The nanobody covers a patch of its target, a DUF3168 domain-containing protein, where strands and loops lie beside a helix and hydrophobic side chains mix with charged ones. Every structure and binding outcome here is predicted, not measured.

Target: MNQITTQLNRIIARLKLNEKLSKVKFIREHGNHSAEVNLTEFLAVVAVTDTSLSKKFVGDYLSPTVKGERFVAKVQIFVYAPSSENGNGLSEVTCEILQGLKKADTEKIIYDTSVSAIDFDNDMNAIYRKVEFTMEFCLCEEV

Starting nanobody: EVQLVESGGGLVQAGGSLRLSCVASGITHGLNVMAWYRQPPGNERDWVATIVNEKLLYADSVKGRFTVSRDNAKNTLYLQMNSLEPEDTATYYCWDFWDRIWGQGTLVTVSS

Predicted starting complex, target first:
């Protein structure tokens, strides 16, 4: 099982428990999602953009039979507003996602969170904000 | 400066219980990869338990009797020790894998 995907899915699942985000559709950027139609709801597209070894190398036995290495992953969430929204709801939804990430991060593995300015995506025909963050995790193997 | 401080050790009768605490200060990360070790008098440090992400690992000698938990809001790692035996007598240490540091230890003495 991919430990990176597992950790990210847990964070997103906890984020989706927030009723204030119940009208936001969350998807992963791994399928062919091409839309010609205007969005009728907020859309959050989640992607892992980079994975690297942490400079703080663990490289040690976590138990007599388990070794661990520290990795970090960079994650982007593209938050798209429905075409009819004139932008106002976008900042509110983005703020709820930011606050939700803090609450969802019970393990304190998320850091360097930022939000982009509003921009326009020609392919989605929608305005969006990009939420970026770094997530740390242990790749742990039985030996 | 990162520091780990254990507390909660003491003298207890066999069959008793103790809860150890490890308070972390100066850390900028969660307590996601942490361990408890113990050093019996005159012996080497033995692994007791590890928490890695949300997975808990225990040495066979303590399974079912000891439980690790954490409170990231308080930067505290716990070791609940039940059904203590004289063989559990040791100085107990916590270990932070990310920062590669040990605590100072807390002595647990289990009398017959």
């Amino acid at each position: 099982m991919n430990q990176i995907t597992t950790q990210l899915n847990r964070i997103i699942a906890r984020l989706k428990l927030n009723e204030k985000l119940s009208k936001v559709k969350f998807i992963r950027e791994h399928g062919n999602h091409s839309a010609e139609v205007n969005l009728t709801e907020f859309l959050a597209v989640v992607a892992v953009t980079d994975t690297s070894l942490s400079k703080k190398f663990v490289g040690d036995y976590l138990s007599p039979t388990v070794k661990g290495e520290r990795f970090v992953a960079k994650v982007q969430i593209f938050v798209y507003a429905p075409s009819s929204e004139n932008g106002n709801g976008l900042s509110e939804v983005t703020c709820e996602i930011l606050q939700g990430l803090k609450k969802a991060d019970t393990e304190k593995i998320i850091y360097d969170t930022s939000v982009s300015a509003i921009d326009f995506d020609n392919d989605m025909n929608a305005i969006y904000r990009k939420v970026e963050f770094t997530m740390e995790f242990c790749l742990c193997e039985e030996v | 400066e990162v520091q780990l401080v254990e507390s909660g050790g003491g003298l207890v009768q066999a069959g008793g219980s103790l809860r150890l605490s490890c308070v972390a200060s100066g850390i900028t990360h969660g307590l996601n990869v942490m361990a408890w070790y113990r050093q019996p008098p005159g012996n080497e440090r033995d692994w007791v338990a590890t928490i890695v992400n949300e997975k808990l690992l225990y040495a066979d000698s303590v399974k079912g009797r000891f439980t690790v938990s954490r409170d990231n809001a308080k930067n505290t790692l716990y070791l609940q020790m039940n059904s203590l035996e004289p063989e559990d007598t040791a100085t107990y240490y916590c270990w932070d894998f990310w920062d590669r540091i040990w605590g100072q230890g807390t002595l647990v003495t289990v009398s017959s």

Numbering runs sequentially along each chain, not by an antibody scheme. Mutations are always in the nanobody, and the residues they contact are the target's. Each round is compared with the baseline, the best design so far.

## Round 1: positions 33 and 53

Val33 to Trp in CDR1 comes with Asn53 to Thr in CDR2. The valine rests on target Leu62, while the asparagine only grazes Gln7, Phe137 and Cys138.

The pair is predicted to bind far better and becomes the baseline. Trp33 spreads over Phe57, Leu62, Arg70 and Cys138 and hydrogen-bonds to Glu136, while Thr53 meets Ile109 and Glu136. Fuller coverage of the strands probably helps, though either mutation could contribute.

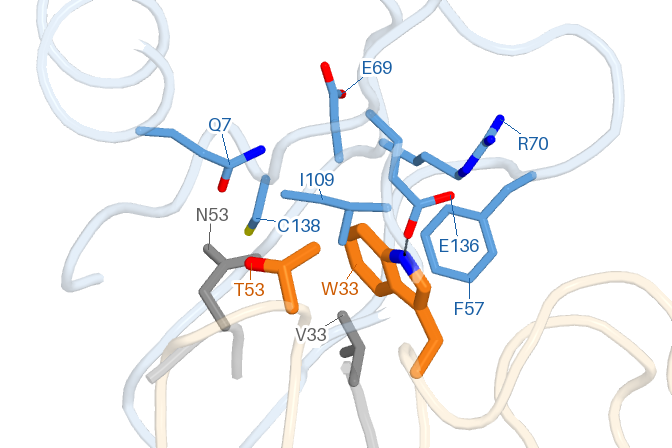
Val33 to Trp and Asn53 to Thr near target Phe57, Arg70, Ile109 and Glu136, with old side chains gray, new ones orange and target residues blue. Throughout, dashed lines are the polar contacts of just the one model drawn; some don't hold up in repeat predictions, and the text doesn't count them.

## Round 2: position 33

Trp33 to Val, on its own, removes the ring that spans Phe57, Leu62, Arg70 and Cys138 and bonds to Glu136.

Predicted affinity is lower, so Trp33 stays. Valine reaches only Cys138, and the nanobody's Thr53 loses Ile109. The indole's broad face and NH donor appear to suit this partly polar surface.

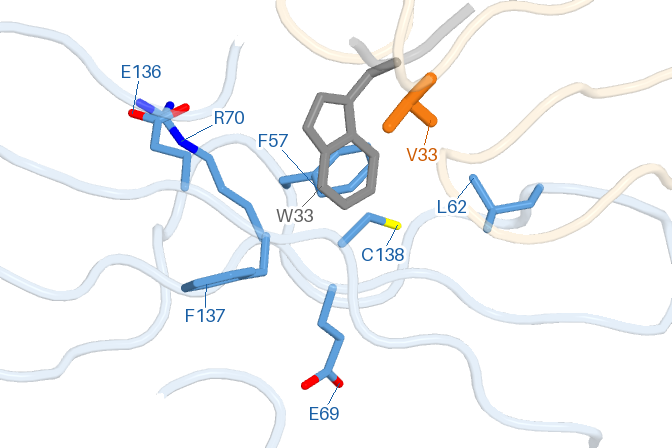
Trp33 to Val beside target Phe57, Leu62, Arg70 and Cys138.

## Round 3: positions 28, 29 and 33

Thr28 to Ile and His29 to Tyr accompany Trp33 to Val. Thr28 has no consistent partner, His29 brushes Lys108, and Trp33 covers the patch around Leu62.

This variant underperforms in silico. Ile28 finds no partner either, Tyr29 merely skims Arg70, Lys108 and Glu136, and Val33 holds only Cys138. The additions seem too peripheral to replace the indole.

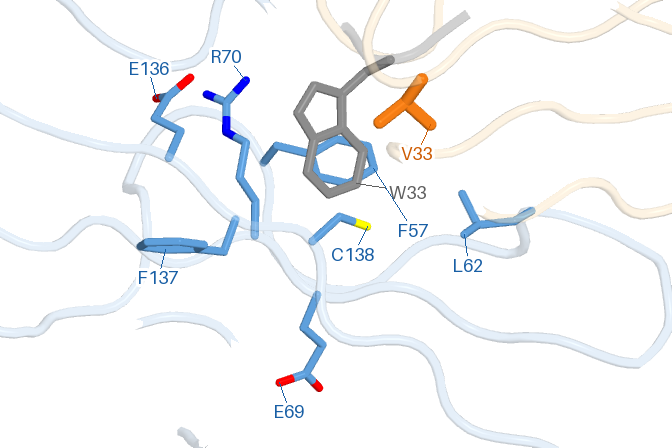
Trp33 to Val among target Phe57, Leu62, Glu136 and Cys138.

## Round 4: position 32

Asn32 to Trp replaces an amide that hydrogen-bonds to Glu136 and the backbone of Glu107 and Lys108.

The predicted effect is strongly negative. Trp32 lies against Lys108 and Ile109 without those bonds, and the nanobody's Asn72 loses its bond to the Thr106 backbone. The bulky ring probably disturbs the fit along this target loop.

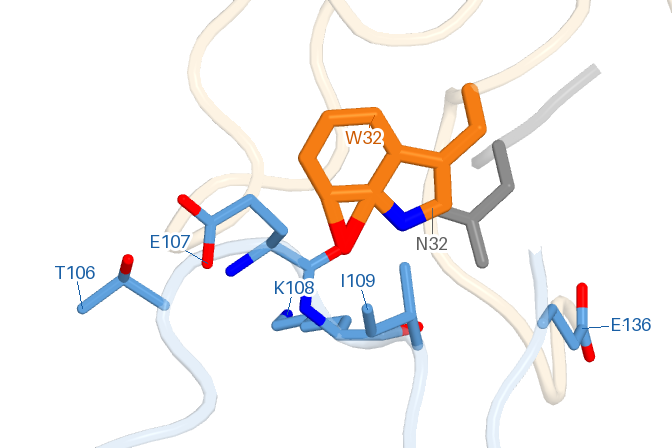
Asn32 to Trp beside target Glu107, Lys108 and Ile109.

## Round 5: positions 53, 57 and 97

The mutations are Thr53 to Asn, Leu57 to Lys and, in CDR3, Phe97 to Ser. Thr53 touches Ile109 and Glu136, Leu57 touches Val66, and Phe97 lies over Phe57, Asp60 and Leu62.

The result is expected to be a much weaker binder. It cannot be placed reliably on the target, so new contacts are unknown. Making several packing residues more polar at once is a plausible cause.

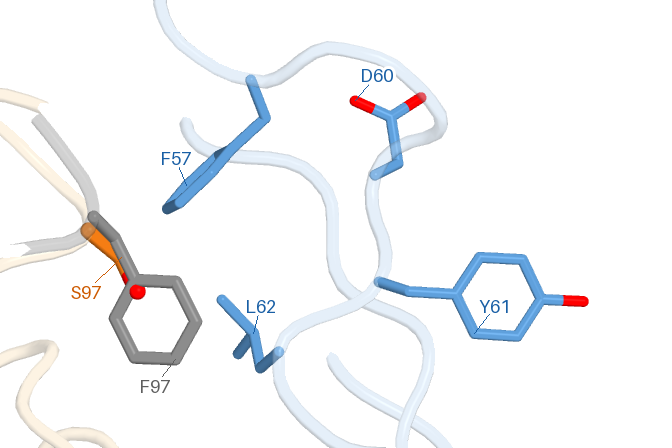
Phe97 to Ser near target Phe57, Asp60 and Leu62.

## Round 6: positions 32, 50 and 97

Asn32 to His, Thr50 to His and Phe97 to Gln arrive together. Asn32 bonds to Glu136 and the Glu107 and Lys108 backbone. Thr50 and Phe97 both touch Leu62, with Thr50 also bonding to its backbone.

Predicted affinity is far lower, and no dependable binding arrangement emerges. Hydrogen bonds and hydrophobic packing may both suffer, but the blame cannot be divided.

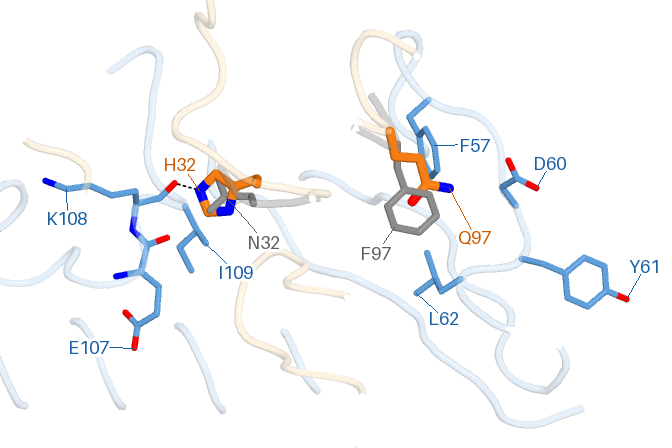
Asn32 to His and Phe97 to Gln with target Phe57, Leu62, Glu107 and Lys108.

## Round 7: position 50

Thr50 to Ile keeps a branched side chain but removes the hydroxyl from a residue that touches Leu62 and bonds to its backbone.

This single mutation is predicted to bind much worse, leaving the complex uncertain. The likely problem is a target backbone group left without its partner, although isoleucine's extra bulk may matter too.

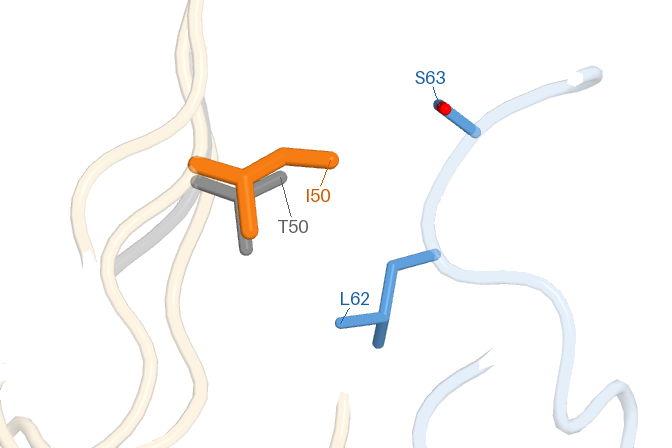
Thr50 to Ile next to target Leu62 and Ser63.

## Round 8: positions 32, 33 and 52

Here the mutations are Asn32 to Val, Trp33 to Asp and Val52 to Tyr. Asn32 bonds to the Glu107 loop and Glu136, while Trp33 and Val52 share Leu62 and Cys138.

The design underperforms badly in silico, with no trustworthy placement. Aspartate would put negative charge near Glu136 and tyrosine could crowd Leu62, but neither is tested alone.

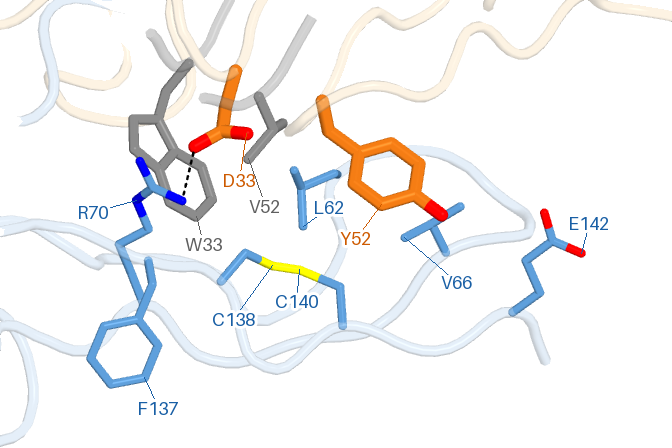
Trp33 to Asp and Val52 to Tyr near target Leu62, Arg70 and Cys138.

## Round 9: positions 32, 53 and 54

Asn32 to Val is combined with Thr53 to Tyr and Glu54 to Asp. Asn32 has its loop and Glu136 bonds, Thr53 contacts Ile109 and Glu136, and Glu54 forms a salt bridge with Arg10 on the helix.

Predicted affinity is about the same, and the baseline stands. Val32 leans on Glu107 and Asp54 keeps the salt bridge. Tyr53 adds Phe137 and Cys138 and bonds to Glu136 as the nanobody's Trp33 lets that bond go. Gains may offset losses, and Asn32 looks replaceable in this setting.

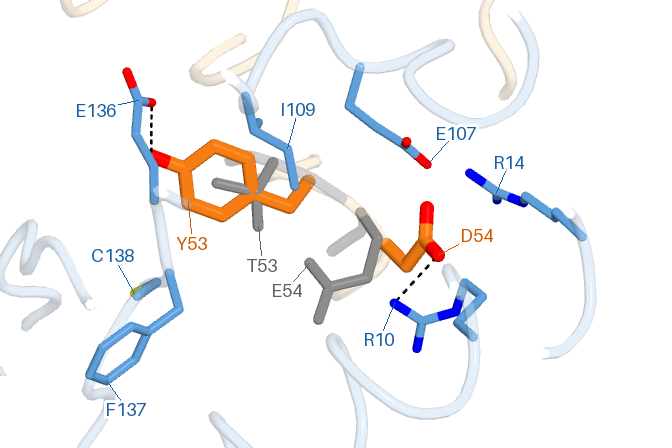
Thr53 to Tyr and Glu54 to Asp with target Arg10, Ile109, Glu136 and Phe137.

## Round 10: positions 33, 55 and 100

Trp33 to Val is joined by Lys55 to Arg and Arg100 to Lys. Trp33 covers the Leu62 patch, Lys55 lies along Cys140, and Arg100 pairs with Asp60.

The predicted effect is roughly neutral, and nothing is carried forward. Val33 again reaches only Cys138, but Arg55 forms a salt bridge with Glu142. Lys100 keeps Asp60, adds Phe57 and Val58, and bonds to the Val58 backbone. These gains plausibly make up for the missing indole.

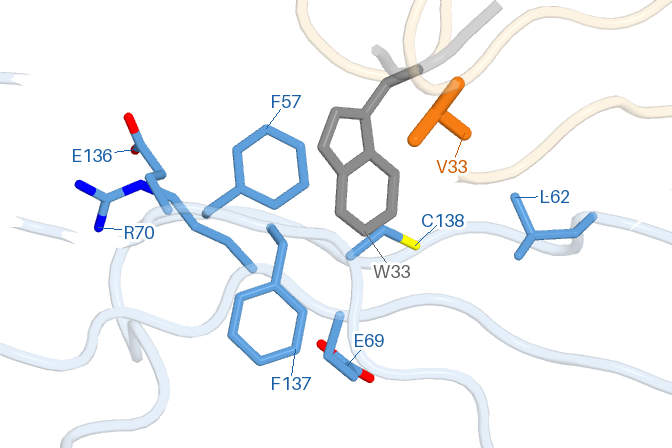
Trp33 to Val facing target Phe57, Leu62, Arg70 and Cys138.

## Round 11: positions 33, 53 and 97

This round makes Trp33 to Asn, Thr53 to His and Phe97 to Trp. Trp33 and Phe97 both contact Phe57 and Leu62, while Thr53 sits against Ile109 and Glu136.

The combination is predicted to bind worse. Asn33 keeps only Leu62, and His53 bonds to Glu107 and the Cys138 backbone. Trp97 takes over Gly68, Glu69, Arg70 and Cys138, but neither 33 nor 97 now touches Phe57. A tryptophan supplied from CDR3 seems an incomplete substitute.

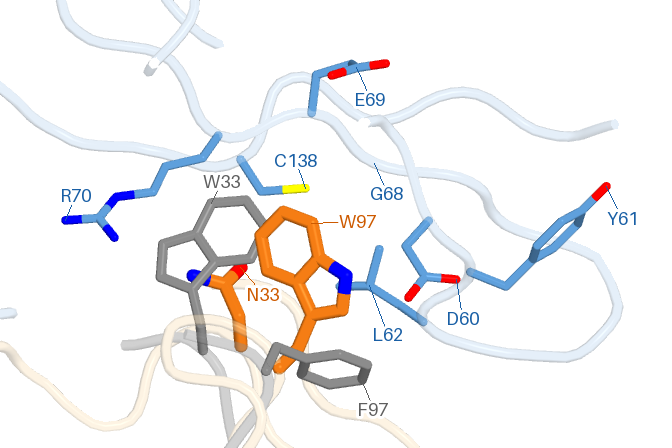
Phe97 to Trp and Trp33 to Asn around target Leu62, Arg70 and Cys138.

## Round 12: position 57

Leu57 to Arg puts a charge on the CDR2 residue that touches target Val66.

The mutant is expected to be a weaker binder. Arg57 still reaches Val66 but gains no salt bridge, and the nanobody's Lys55 loses Cys140. A nonpolar side chain probably suits this partner better.

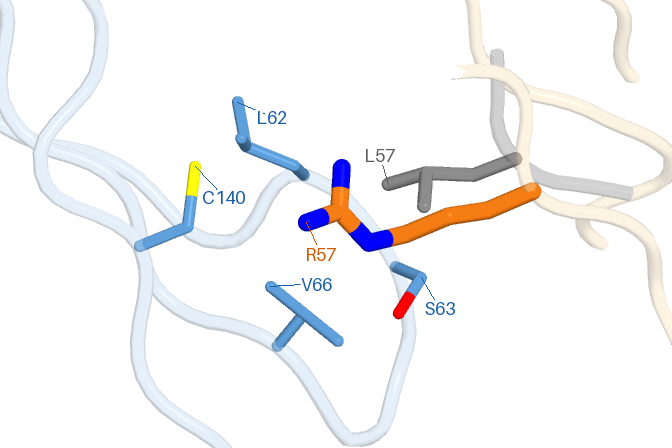
Leu57 to Arg near target Val66 and Cys140.

## Round 13: position 29

His29 to Arg alters a CDR1 residue that only brushes Lys108.

It outperforms in silico and becomes the baseline. Arg29 is just as marginal at the interface, so its own contacts do not explain the gain. The effect may be indirect, since the nanobody's Trp33 adds Gly68 and Glu69 and its Leu57 adds Leu62.

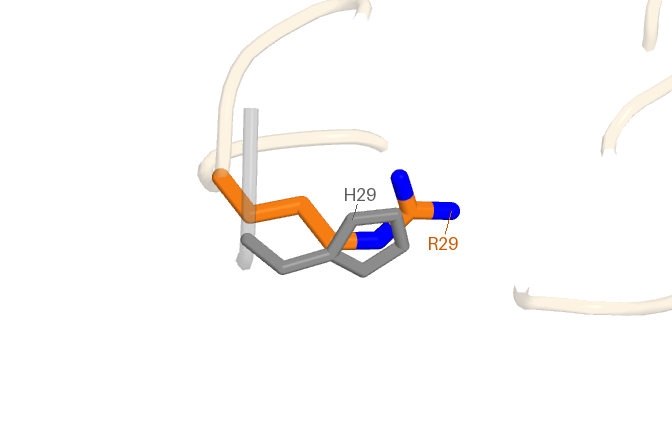
His29 to Arg, with no target residue close enough to draw.

## Round 14: positions 28, 29 and 32

Thr28 to Ala, Arg29 to Thr and Asn32 to Glu all fall in CDR1. Thr28 and Arg29 graze Lys108, and Asn32 bonds to Glu136.

The predicted effect is sharply negative. Ala28 and Thr29 have no lasting contacts, and Glu32 rests on Lys108 without the Glu136 bond. An acid close to Glu107 and Glu136 may be unfavorable, and losing Arg29 could add to the cost.

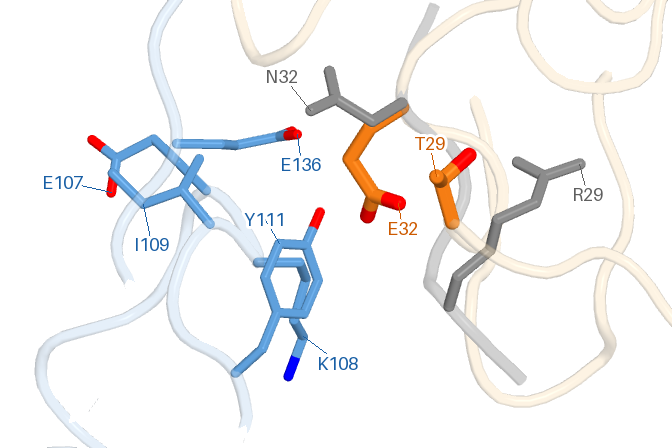
Asn32 to Glu and Arg29 to Thr with target Glu107, Lys108 and Glu136.

## Round 15: positions 54, 97 and 99

Glu54 to Phe comes with Phe97 to Ile and Asp99 to Asn. Glu54 pairs with Arg10, Phe97 touches Asp60 and Leu62, and Asp99 has no regular partner.

Predicted affinity is higher, and all three join the baseline. Phe54 gives up the salt bridge to nestle among Gln7, Arg10, Arg14, Glu107 and Ile109, while Ile97 keeps the same partners and Asn99 stays free. The nanobody's Lys55 gains bonds to Gln3 and the Cys138 backbone. Aromatic packing against long side chains is the likeliest reason, though it is not isolated.

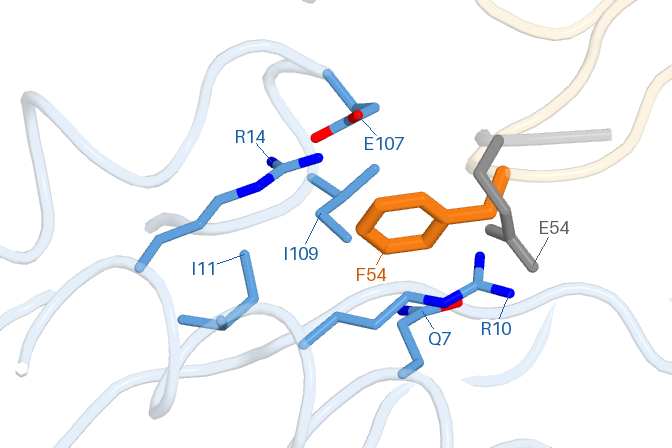
Glu54 to Phe among target Gln7, Arg10, Arg14, Glu107 and Ile109.

## Round 16: position 52

Val52 to Phe enlarges a residue seated against Leu62 and Cys138.

This version underperforms in silico. Phe52 adds Cys140, but the nanobody's Lys55 loses its bonds to Gln3 and the Cys138 backbone. The ring probably displaces that neighbor.

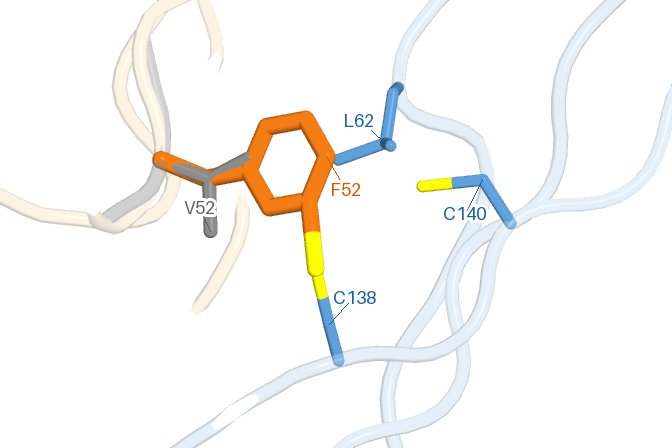
Val52 to Phe against target Leu62, Cys138 and Cys140.

## Round 17: positions 30, 50 and 54

The mutations are Gly30 to Asp, Thr50 to Ser and Phe54 to Pro. Gly30 skims Lys108, Thr50 grips Leu62, and Phe54 bridges the helix and the Glu107 loop.

The variant is predicted to bind far worse. Asp30 remains peripheral, Ser50 keeps the backbone bond but loses the packing, and Pro54 touches only Glu107. Lost packing at 50 and 54 is a reasonable explanation.

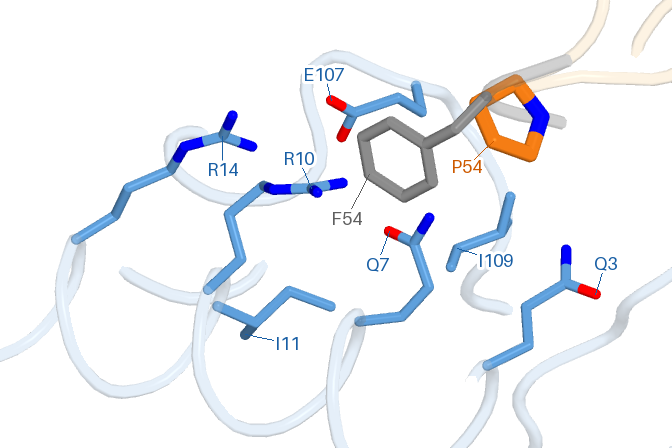
Phe54 to Pro near target Gln7, Arg10, Arg14 and Glu107.

## What the target wants

The best design is that of round 15, predicted to bind far better than the start. It carries Arg29, Trp33, Thr53, Phe54, Ile97 and Asn99.

Final nanobody: EVQLVESGGGLVQAGGSLRLSCVASGITRGLNWMAWYRQPPGNERDWVATIVTFKLLYADSVKGRFTVSRDNAKNTLYLQMNSLEPEDTATYYCWDIWNRIWGQGTLVTVSS

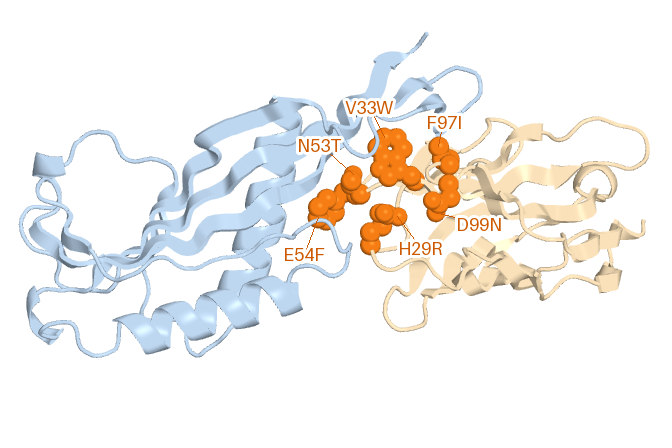
The final complex, with the target pale blue, the nanobody pale orange and side chains that differ from the start as orange spheres.

The predictions favor covering target Leu62 and Cys138 with tryptophan at nanobody position 33, supported by compact Val52 and hydrophobic residues at 57 and 97. They favor threonine at 50, which both touches Leu62 and bonds to its backbone, and asparagine at 32 beside the Glu107 loop. The best design also sets Phe54 between helix and loop, Thr53 against Ile109, and a positive charge at 100 opposite Asp60. Arg29 is favored for unclear reasons.

The predictions disfavor tryptophan at 32, isoleucine at 50, phenylalanine at 52, arginine at 57, and shrinking 33 without compensation elsewhere. Acids at 32 or 33 and proline at 54 are also suspect, though they appear only alongside other mutations.